The target is a metallophosphoesterase from Chloroflexota: MKYAIFSDIHNHTRALQTVLADARSRSVDAMFCLGDVGIDSCVDLLRQADVPTVFGNWEVSNWRHLSADNRKWAMRLPPMRKPDGFWLTHAGPFWPPKIKTLADLESDRTVRMRGNLFPYLHFDEQSLWKTIALLTDMGVPLLFHGHTHRQLGWQFTRYNTLQRLYGPNIELLPGETCVVGVGSVGRPQDGPGVCYAVFDSETRVVSLLRV

The starting minibinder has 94 residues: MNFRGSEEERYRDFKRLLREAGEELAEAFRELRRLSKEVIEDYRRGRRSFRKDELAFMYVVTVLGLKYFPRLMSESLREDLEEFRKVLREILFE

Structure prediction before any mutation:
């Protein structure tokens, strides 16, 4: 199957339309949004296209500014999604099982007070290693994240080395663990373009795309 | 010329260095088991004697050690570290 995975729209409705159109032109089978969506027009597009979404720090901070109906949608968003063979999160995979939605997070002061709910995996070595270890522990070879606004990944190789993954095409090898930042649809920090990723689970290739 | 003495000395040095590195790593896993008993007891009694960065490091070493270096561990050591892995996952992520 082919999956389009995108994140960090940050109010850029036209850029989101570009991603949706480009992904459809590639005949992807499913799409996922990793959060930081923004204004109602962006939310409406995701809802109209029935794109499964996880919440990011923008949903936590800004859900009250959405329309009443879109607030209900945001409150139901999970912190992670776990398809077969890969995990999806806005920042990191460290969510306790009792937090199943944004509404659960809003009602749980203990978890909110933990701090660092949204680590920058590209710049937080401890969080990166925790992620690699957790994926290894759980037998999951691949995680996609947003939040950093950069198309950059890390691979823990079968030779016990941690290596940067350079696009545009990344092949998942047996026995290796990969952590891939998909970049930003609306506010890339690593150059021009509208950034997203396509994962083909049959070829096991991740394509880091700039439109 | 005959260079067997020099080659035999280098080979002997290499074998010694490899053995010492393996022994040091095996000792590190035994020390990790000792720490695991302190961490598990601390957790069960509700104490917080260890920082989160220390616990995260122990988790990384435990998970990757069990996956990639099980041959440096006795069966009992592996069993103890498997318990530690589960406890650390609970502390850090639940």
């Amino acid at each position: 199957m082919k999956y389009a995975i995108f994140s960090d729209i940050h109010n850029h409705t036209r850029a989101l339309q570009t991603v949706l159109a480009d992904a459809r032109s590639r005949s992807v089978d499913a799409m996922f949004c990793l959060g930081d969506v923004g204004i109602d027009s962006c939310v409406d597009l995701l809802r109209q296209a029935d794109v499964p979404t996880v919440f990011g720090n923008w949903e936590v901070s800004n859900w009250r500014h959405l329309s009443a109906d879109n607030r209900k949608w945001a409150m139901r968003l999970p912190p992670m999604r776990k398809p077969d063979g890969f995990w999806l999160t806005h920042a990191g995979p460290f969510w306790p099982p009792k937090i199943k939605t944004l509404a659960d997070l809003e009602s749980d002061r203990t978890v909110r007070m933990r701090g660092n709910l949204f680590p920058y995996l590209h710049f937080d070595e401890q969080s990166l290693w925790k992620t690699i270890a957790l994926l290894t522990d759980m037998g999951v070879p691949l995680l996609f994240h947003g939040h950093t606004h950069r198309q950059l990944g890390w691979q823990f190789t079968r030779y016990n080395t941690l290596q940067r993954l350079y696009g545009p095409n990344i092949e998942l090898l047996p026995g290796e663990t990969c952590v891939v930042g998909v970049g930003s649809v609306g506010r890339p920090q690593d150059g021009p373009g509208v950034c997203y990723a396509v994962f083909d689970s049959e070829t096991r290739v991740v394509s880091l795309l700039r439109v | 010329m005959n260079f067997r003495g020099s080659e035999e000395e280098r080979y002997r040095d290499f074998k010694r260095l490899l053995r010492e590195a393996g022994e040091e790593l095996a000792e590190a896993f035994r020390e990790l088991r000792r720490l695991s008993k302190e961490v598990i007891e601390d957790y069960r009694r509700g104490r917080r004697s260890f920082r989160k960065d220390e616990l995260a490091f122990m988790y990384v070493v435990t998970v990757l050690g069990l996956k990639y270096f099980p041959r440096l561990m006795s069966e009992s050591l592996r069993e103890d570290l498997e318990e530690f892995r589960k406890v650390l996952r609970e502390i850090l992520f639940e």

All structures and binding outcomes here come from computed models of the complex, not from measurements.

Problem: Is mutating binder valine 60 to tyrosine predicted to be beneficial, detrimental or neutral?

Solution: Strongly detrimental, so the starting design remains the parent, meaning the best design so far. Val60, on helix 3, rests against the target's Trp129 and Ala133. The variant cannot be placed reliably on the target, suggesting too little room for a ring.

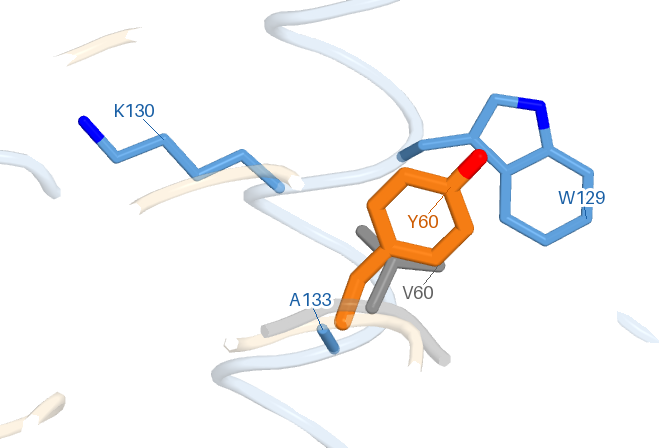
Valine 60 to tyrosine, with the old side chain gray, the new one orange, and target Trp129, Lys130 and Ala133 blue. Dashes in these pictures mark polar contacts in a single prediction; the text follows the consensus of the predictions, so the two can differ.

Problem: Predict the consequence of tyrosine 59 to phenylalanine for target engagement.

Solution: Probably weaker engagement, and the parent stays. Either ring reaches from helix 3 to target Ala133, Leu134 and Asp137, but phenylalanine lacks the hydroxyl that hydrogen-bonds to Asp137, the likely reason for the loss.

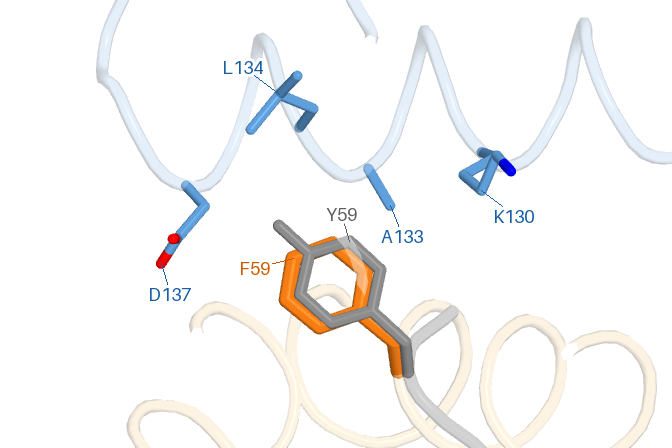
Tyrosine 59 to phenylalanine, beside target Ala133, Leu134 and Asp137.

Problem: Does lysine 52 to glutamate compromise recognition of the target?

Solution: No, predicted recognition improves, and Glu52 is carried forward. Lys52, on helix 3, has no steady partner, while glutamate just grazes target Lys130. Replacing a like charge with an opposite one probably helps even without close contact.

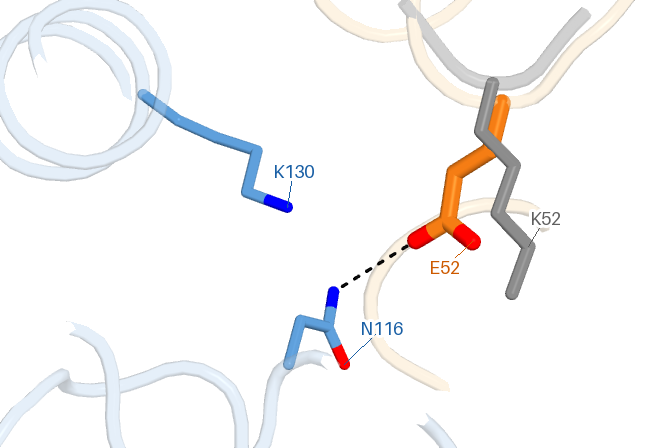
Lysine 52 to glutamate, with target Asn116 and Lys130.

Problem: True or false: valine 63 to tryptophan would boost the binder's affinity.

Solution: False; predicted affinity falls sharply, and the mutation is dropped. Val63, on helix 3, nestles against target Ala133, Thr136 and Asp137. No convincing complex emerges with tryptophan, which is probably too bulky.

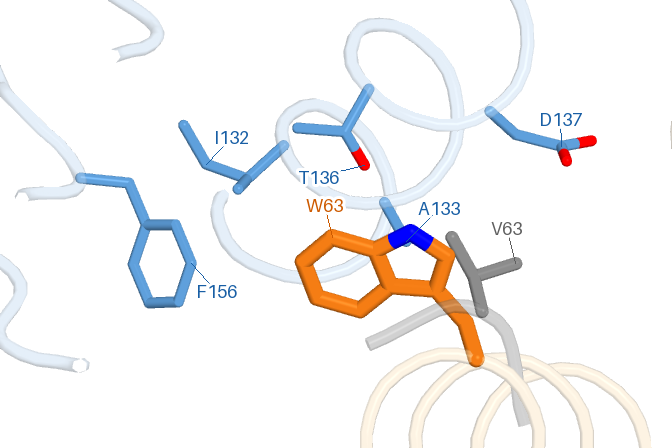
Valine 63 to tryptophan, near target Ala133, Thr136 and Asp137.

Problem: Would a variant with tyrosine 68 to phenylalanine and phenylalanine 93 to methionine outcompete the parent?

Solution: Yes, it is predicted to, and it becomes the parent. Position 68, on helix 3, keeps its contacts with target Phe156 and Asn160. Met93, on helix 4, retains target Phe94 and Leu134 but gives up Lys130. Binder Tyr59 now reaches target Phe94, and binder Arg89 reaches target Leu134. Flexible methionine may let its neighbours settle closer, but this round cannot separate the two mutations.

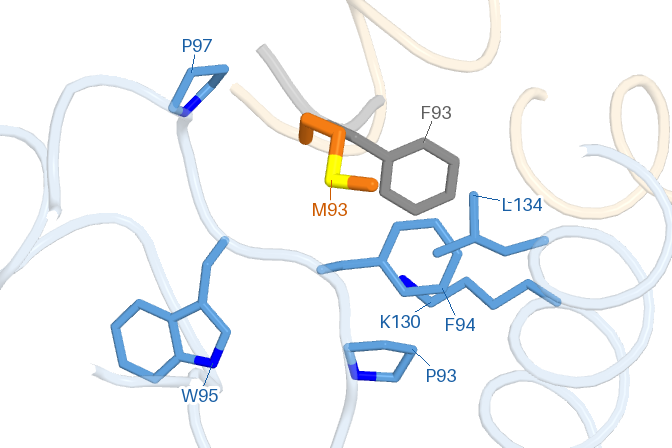
Phenylalanine 93 to methionine, among target Phe94, Lys130 and Leu134.

Problem: Choose one label for glutamate 52 to tyrosine, tyrosine 59 to arginine and methionine 93 to leucine together: beneficial, detrimental or neutral.

Solution: Highly detrimental in the prediction, so none is kept. In the parent, Glu52 now forms a salt bridge with target Lys130, while Tyr59 and Met93 cover target Phe94 and Leu134. The variant has no dependable binding position, leaving each mutation's share unknown.

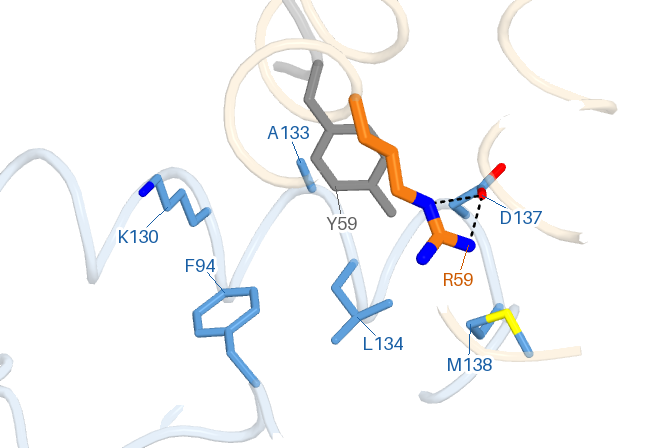
Tyrosine 59 to arginine, with target Phe94, Leu134 and Asp137.

Problem: Predict how aspartate 53 to serine, alanine 56 to serine and tyrosine 59 to proline affect engagement.

Solution: Much weaker engagement is expected, and the parent stands. Binder Asp53 only brushes target Gln126, and binder Ala56 lies against target Gln126 and Lys130. The variant's placement is uncertain. Proline removes the Tyr59 ring and could distort helix 3, though the serines may also contribute.

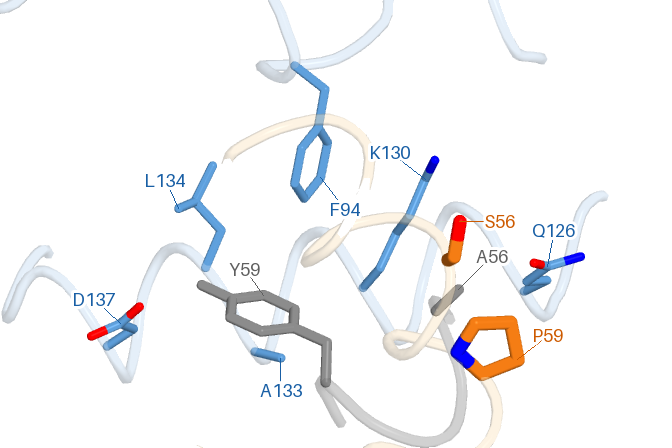
Tyrosine 59 to proline and alanine 56 to serine, overlaid on the parent's pose near target Gln126, Lys130 and Asp137.

Problem: Does returning methionine 93 to phenylalanine compromise recognition?

Solution: Yes, predicted recognition suffers, so Met93 stays. The ring regains target Lys130, but binder Tyr59 and Leu92 lose target Phe94, and binder Arg89 loses target Leu134. This isolates a benefit of methionine in this parent, plausibly through better packing of its neighbours.

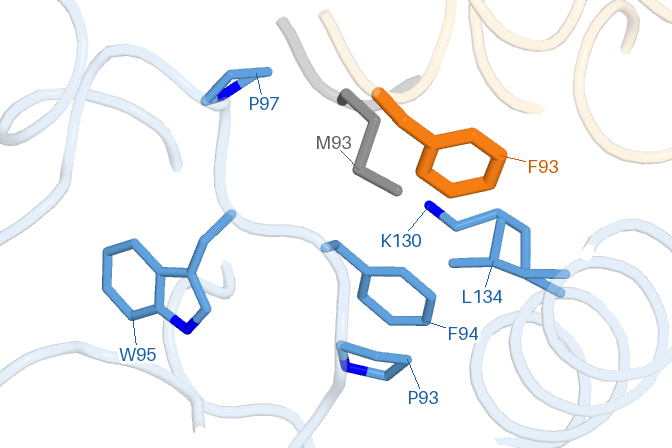
Methionine 93 to phenylalanine, beside target Phe94, Lys130 and Leu134.

Problem: True or false: combining alanine 56 to tryptophan, tyrosine 59 to phenylalanine and lysine 67 to tyrosine would raise affinity.

Solution: False; computed affinity drops steeply, and all three are discarded. No reliable complex is found. These helix 3 mutations add bulk facing target Gln126 and Lys130, remove the hydroxyl bonded to target Asp137, and replace a lysine touching target Thr136. Any of them could matter.

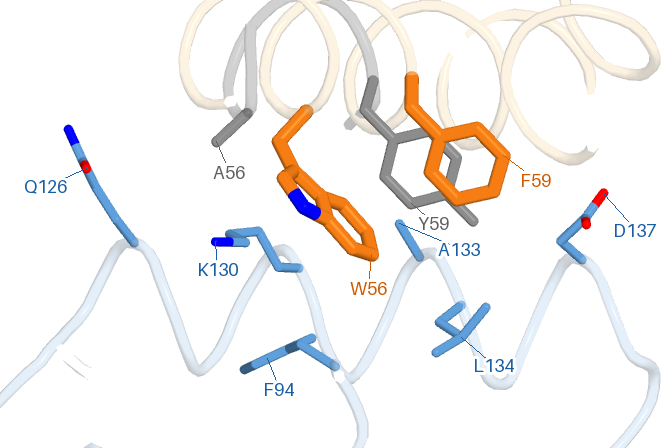
Tyrosine 59 to phenylalanine and alanine 56 to tryptophan, with target Gln126, Lys130 and Asp137.

Problem: Would phenylalanine 14 to leucine plus methionine 93 to phenylalanine outcompete the parent?

Solution: No, it is predicted to lose, and the parent remains. Neither side chain at position 14, on helix 1, steadily touches the target. With Phe93, binder Tyr59 again loses target Phe94 and binder Arg89 loses target Leu134, so position 93 may explain the decline.

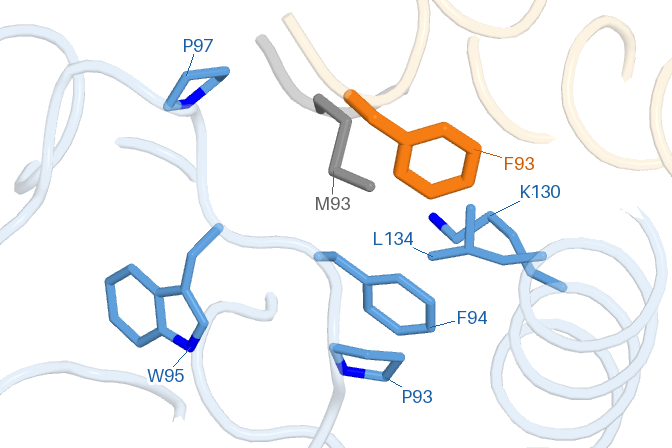
Methionine 93 to phenylalanine, near target Phe94, Pro97 and Leu134.

Problem: Is alanine 56 to aspartate beneficial, detrimental or neutral?

Solution: Detrimental, as modelled, so Ala56 stays. Aspartate adds a hydrogen bond to target Gln126 and a salt bridge to target Lys130. However, binder Glu52 loses its own bridge to that lysine, and binder Tyr59 and Met93 lose some hydrophobic contact. The new interactions seem to cost more than they return.

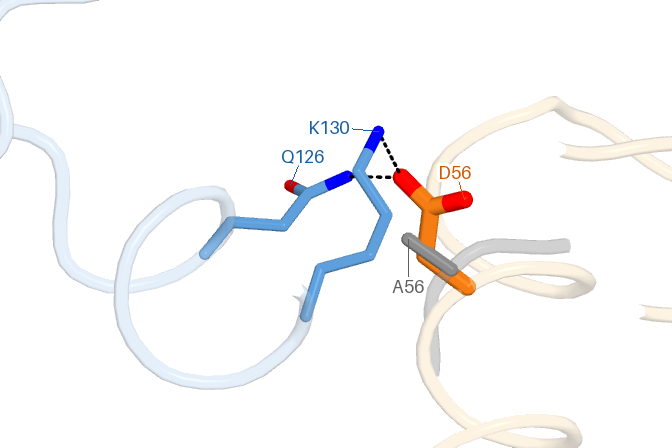
Alanine 56 to aspartate, with target Gln126 and Lys130.

Problem: Predict the consequence of arginine 85 to lysine for engagement.

Solution: Probably little change, and the parent keeps Arg85. Either side chain forms a salt bridge from helix 4 to target Asp137, suggesting that positive charge matters more here than exact shape.

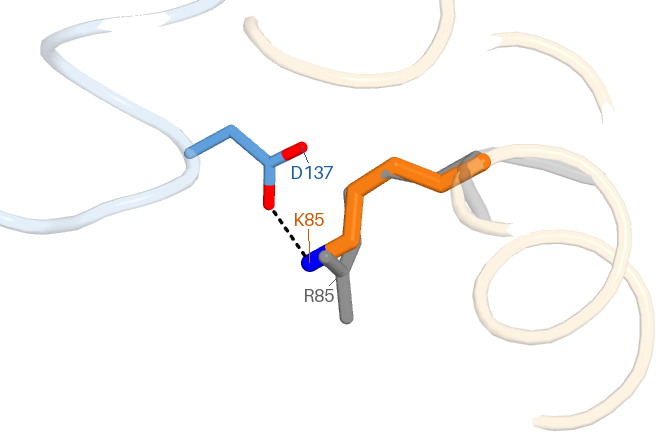
Arginine 85 to lysine, beside target Asp137.

Problem: Do valine 63 to phenylalanine, arginine 89 to asparagine and leucine 92 to valine together compromise recognition?

Solution: Yes, severely in the prediction, and none is retained. The variant finds no trustworthy fit. A ring at 63 may crowd the interface, asparagine cannot replace Arg89's salt bridge to target Asp137, and a shorter residue at 92 may miss target Phe94. These effects cannot be separated.

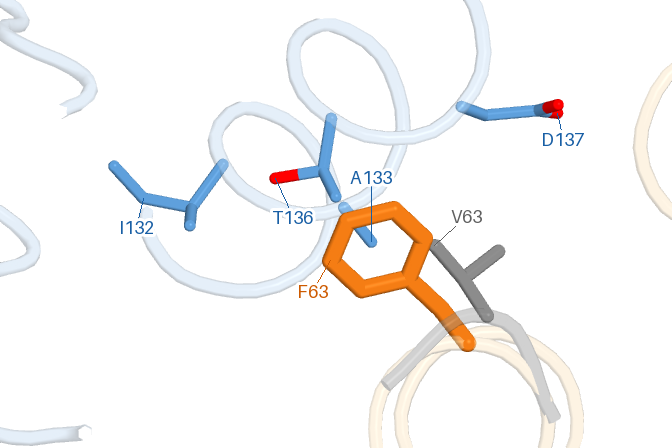
Valine 63 to phenylalanine, overlaid on the parent's pose near target Ala133, Thr136 and Asp137.

Problem: True or false: arginine 85 to tyrosine, methionine 93 to tryptophan and glutamate 94 to phenylalanine would jointly boost affinity.

Solution: False; expected affinity is far lower, and the parent holds. Large rings replace the arginine paired with target Asp137, the methionine against target Phe94 and Leu134, and the terminal glutamate that has a backbone hydrogen bond with target Arg114. Crowding and lost charge are plausible causes, but the complex is too uncertain to tell.

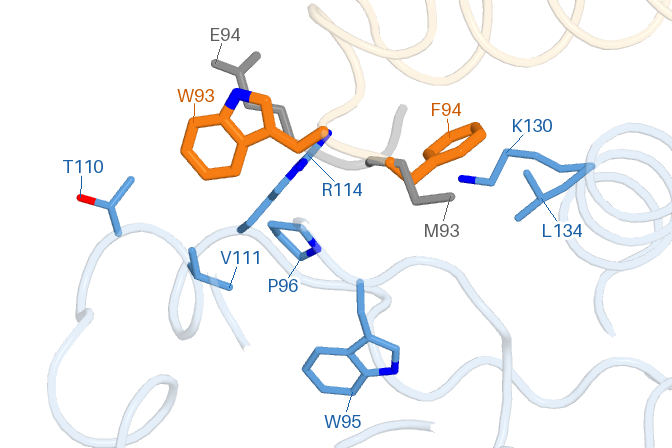
Methionine 93 to tryptophan and glutamate 94 to phenylalanine, with target Trp95, Arg114 and Leu134.

Problem: Would a variant with phenylalanine 14 to leucine, alanine 21 to proline and methionine 93 to phenylalanine outcompete the parent?

Solution: Yes, by a wide predicted margin, and all three are carried forward. Helix 1 joins the interface: Leu14 meets target Trp129, and Tyr11 meets target Gln126 and Trp129. Phe93 regains target Lys130. The gain comes despite binder Glu52 losing its salt bridge and binder Glu7 approaching the like-charged target Asp124.

Only Pro21 distinguishes this variant from the losing Leu14 and Phe93 pair, so it makes the difference in this background. It sits in a loop without steady target contact, and may stiffen that loop so that helix 1 lies against the target.

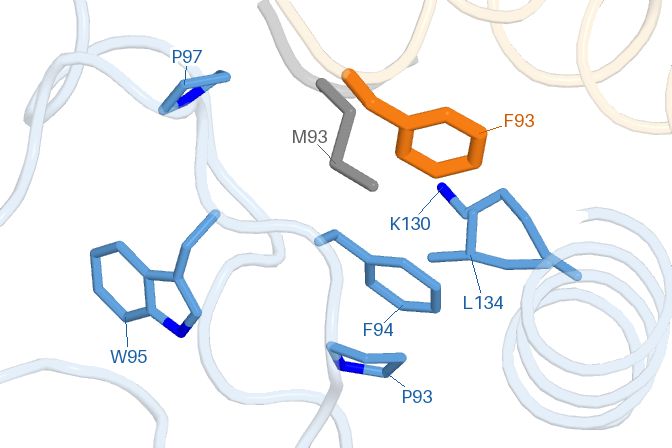
Methionine 93 to phenylalanine, among target Phe94, Lys130 and Leu134.

Problem: Choose one label for tyrosine 59 to aspartate with phenylalanine 93 to tryptophan: beneficial, detrimental or neutral.

Solution: Strongly detrimental by prediction, so neither is kept. Asp59 loses all of tyrosine's steady contacts and may be repelled by target Asp137. Trp93 keeps target Phe94 and Lys130 but loses Leu134, so both mutations may contribute.

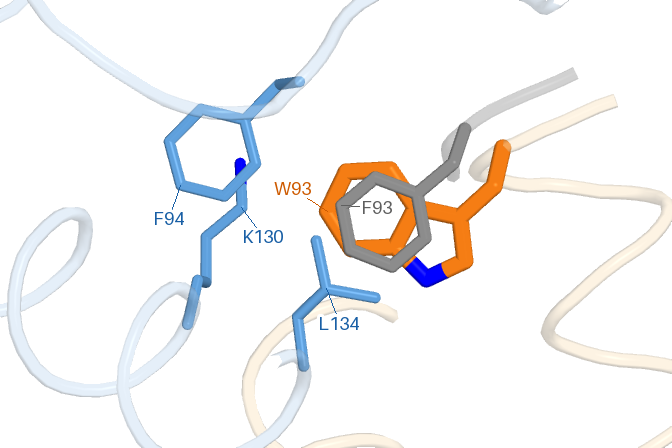
Phenylalanine 93 to tryptophan, with target Phe94, Lys130 and Leu134.

The best design overall is: MNFRGSEEERYRDLKRLLREPGEELAEAFRELRRLSKEVIEDYRRGRRSFREDELAFMYVVTVLGLKFFPRLMSESLREDLEEFRKVLREILFE

It differs from the start by Leu14, Pro21, Glu52 and Phe68, and is predicted to bind far better, with a confidently modelled interface.

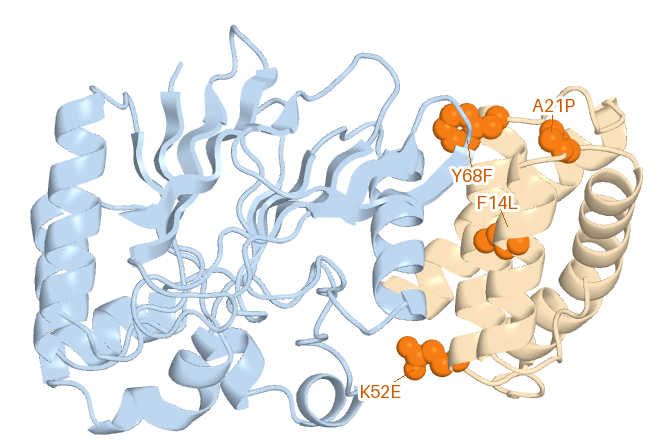
The final complex, with the target pale blue, the binder pale orange and side chains that differ from the start as orange spheres.

The predictions favor a binder that covers the target helix from Trp129 to Asp137. On helix 3, that means compact valines at 60 and 63, Leu64 against target Trp129 and Phe156, and tyrosine at 59 for both packing and a hydrogen bond. Positive side chains at binder positions 85 and 89 pair with target Asp137. Position 93 suits a hydrophobic residue against target Phe94 and Leu134: methionine wins the direct comparison with phenylalanine, but is untested alongside Pro21.

They also favor glutamate over lysine at 52, and proline at 21 with helix 1 engaged. In the final model, binder Tyr11, Leu14 and Leu18 gather around target Trp129, and binder Lys15 pairs with target Glu125. They argue against large rings at 60 or 63, aspartate at 56, and removing the hydroxyl of Tyr59.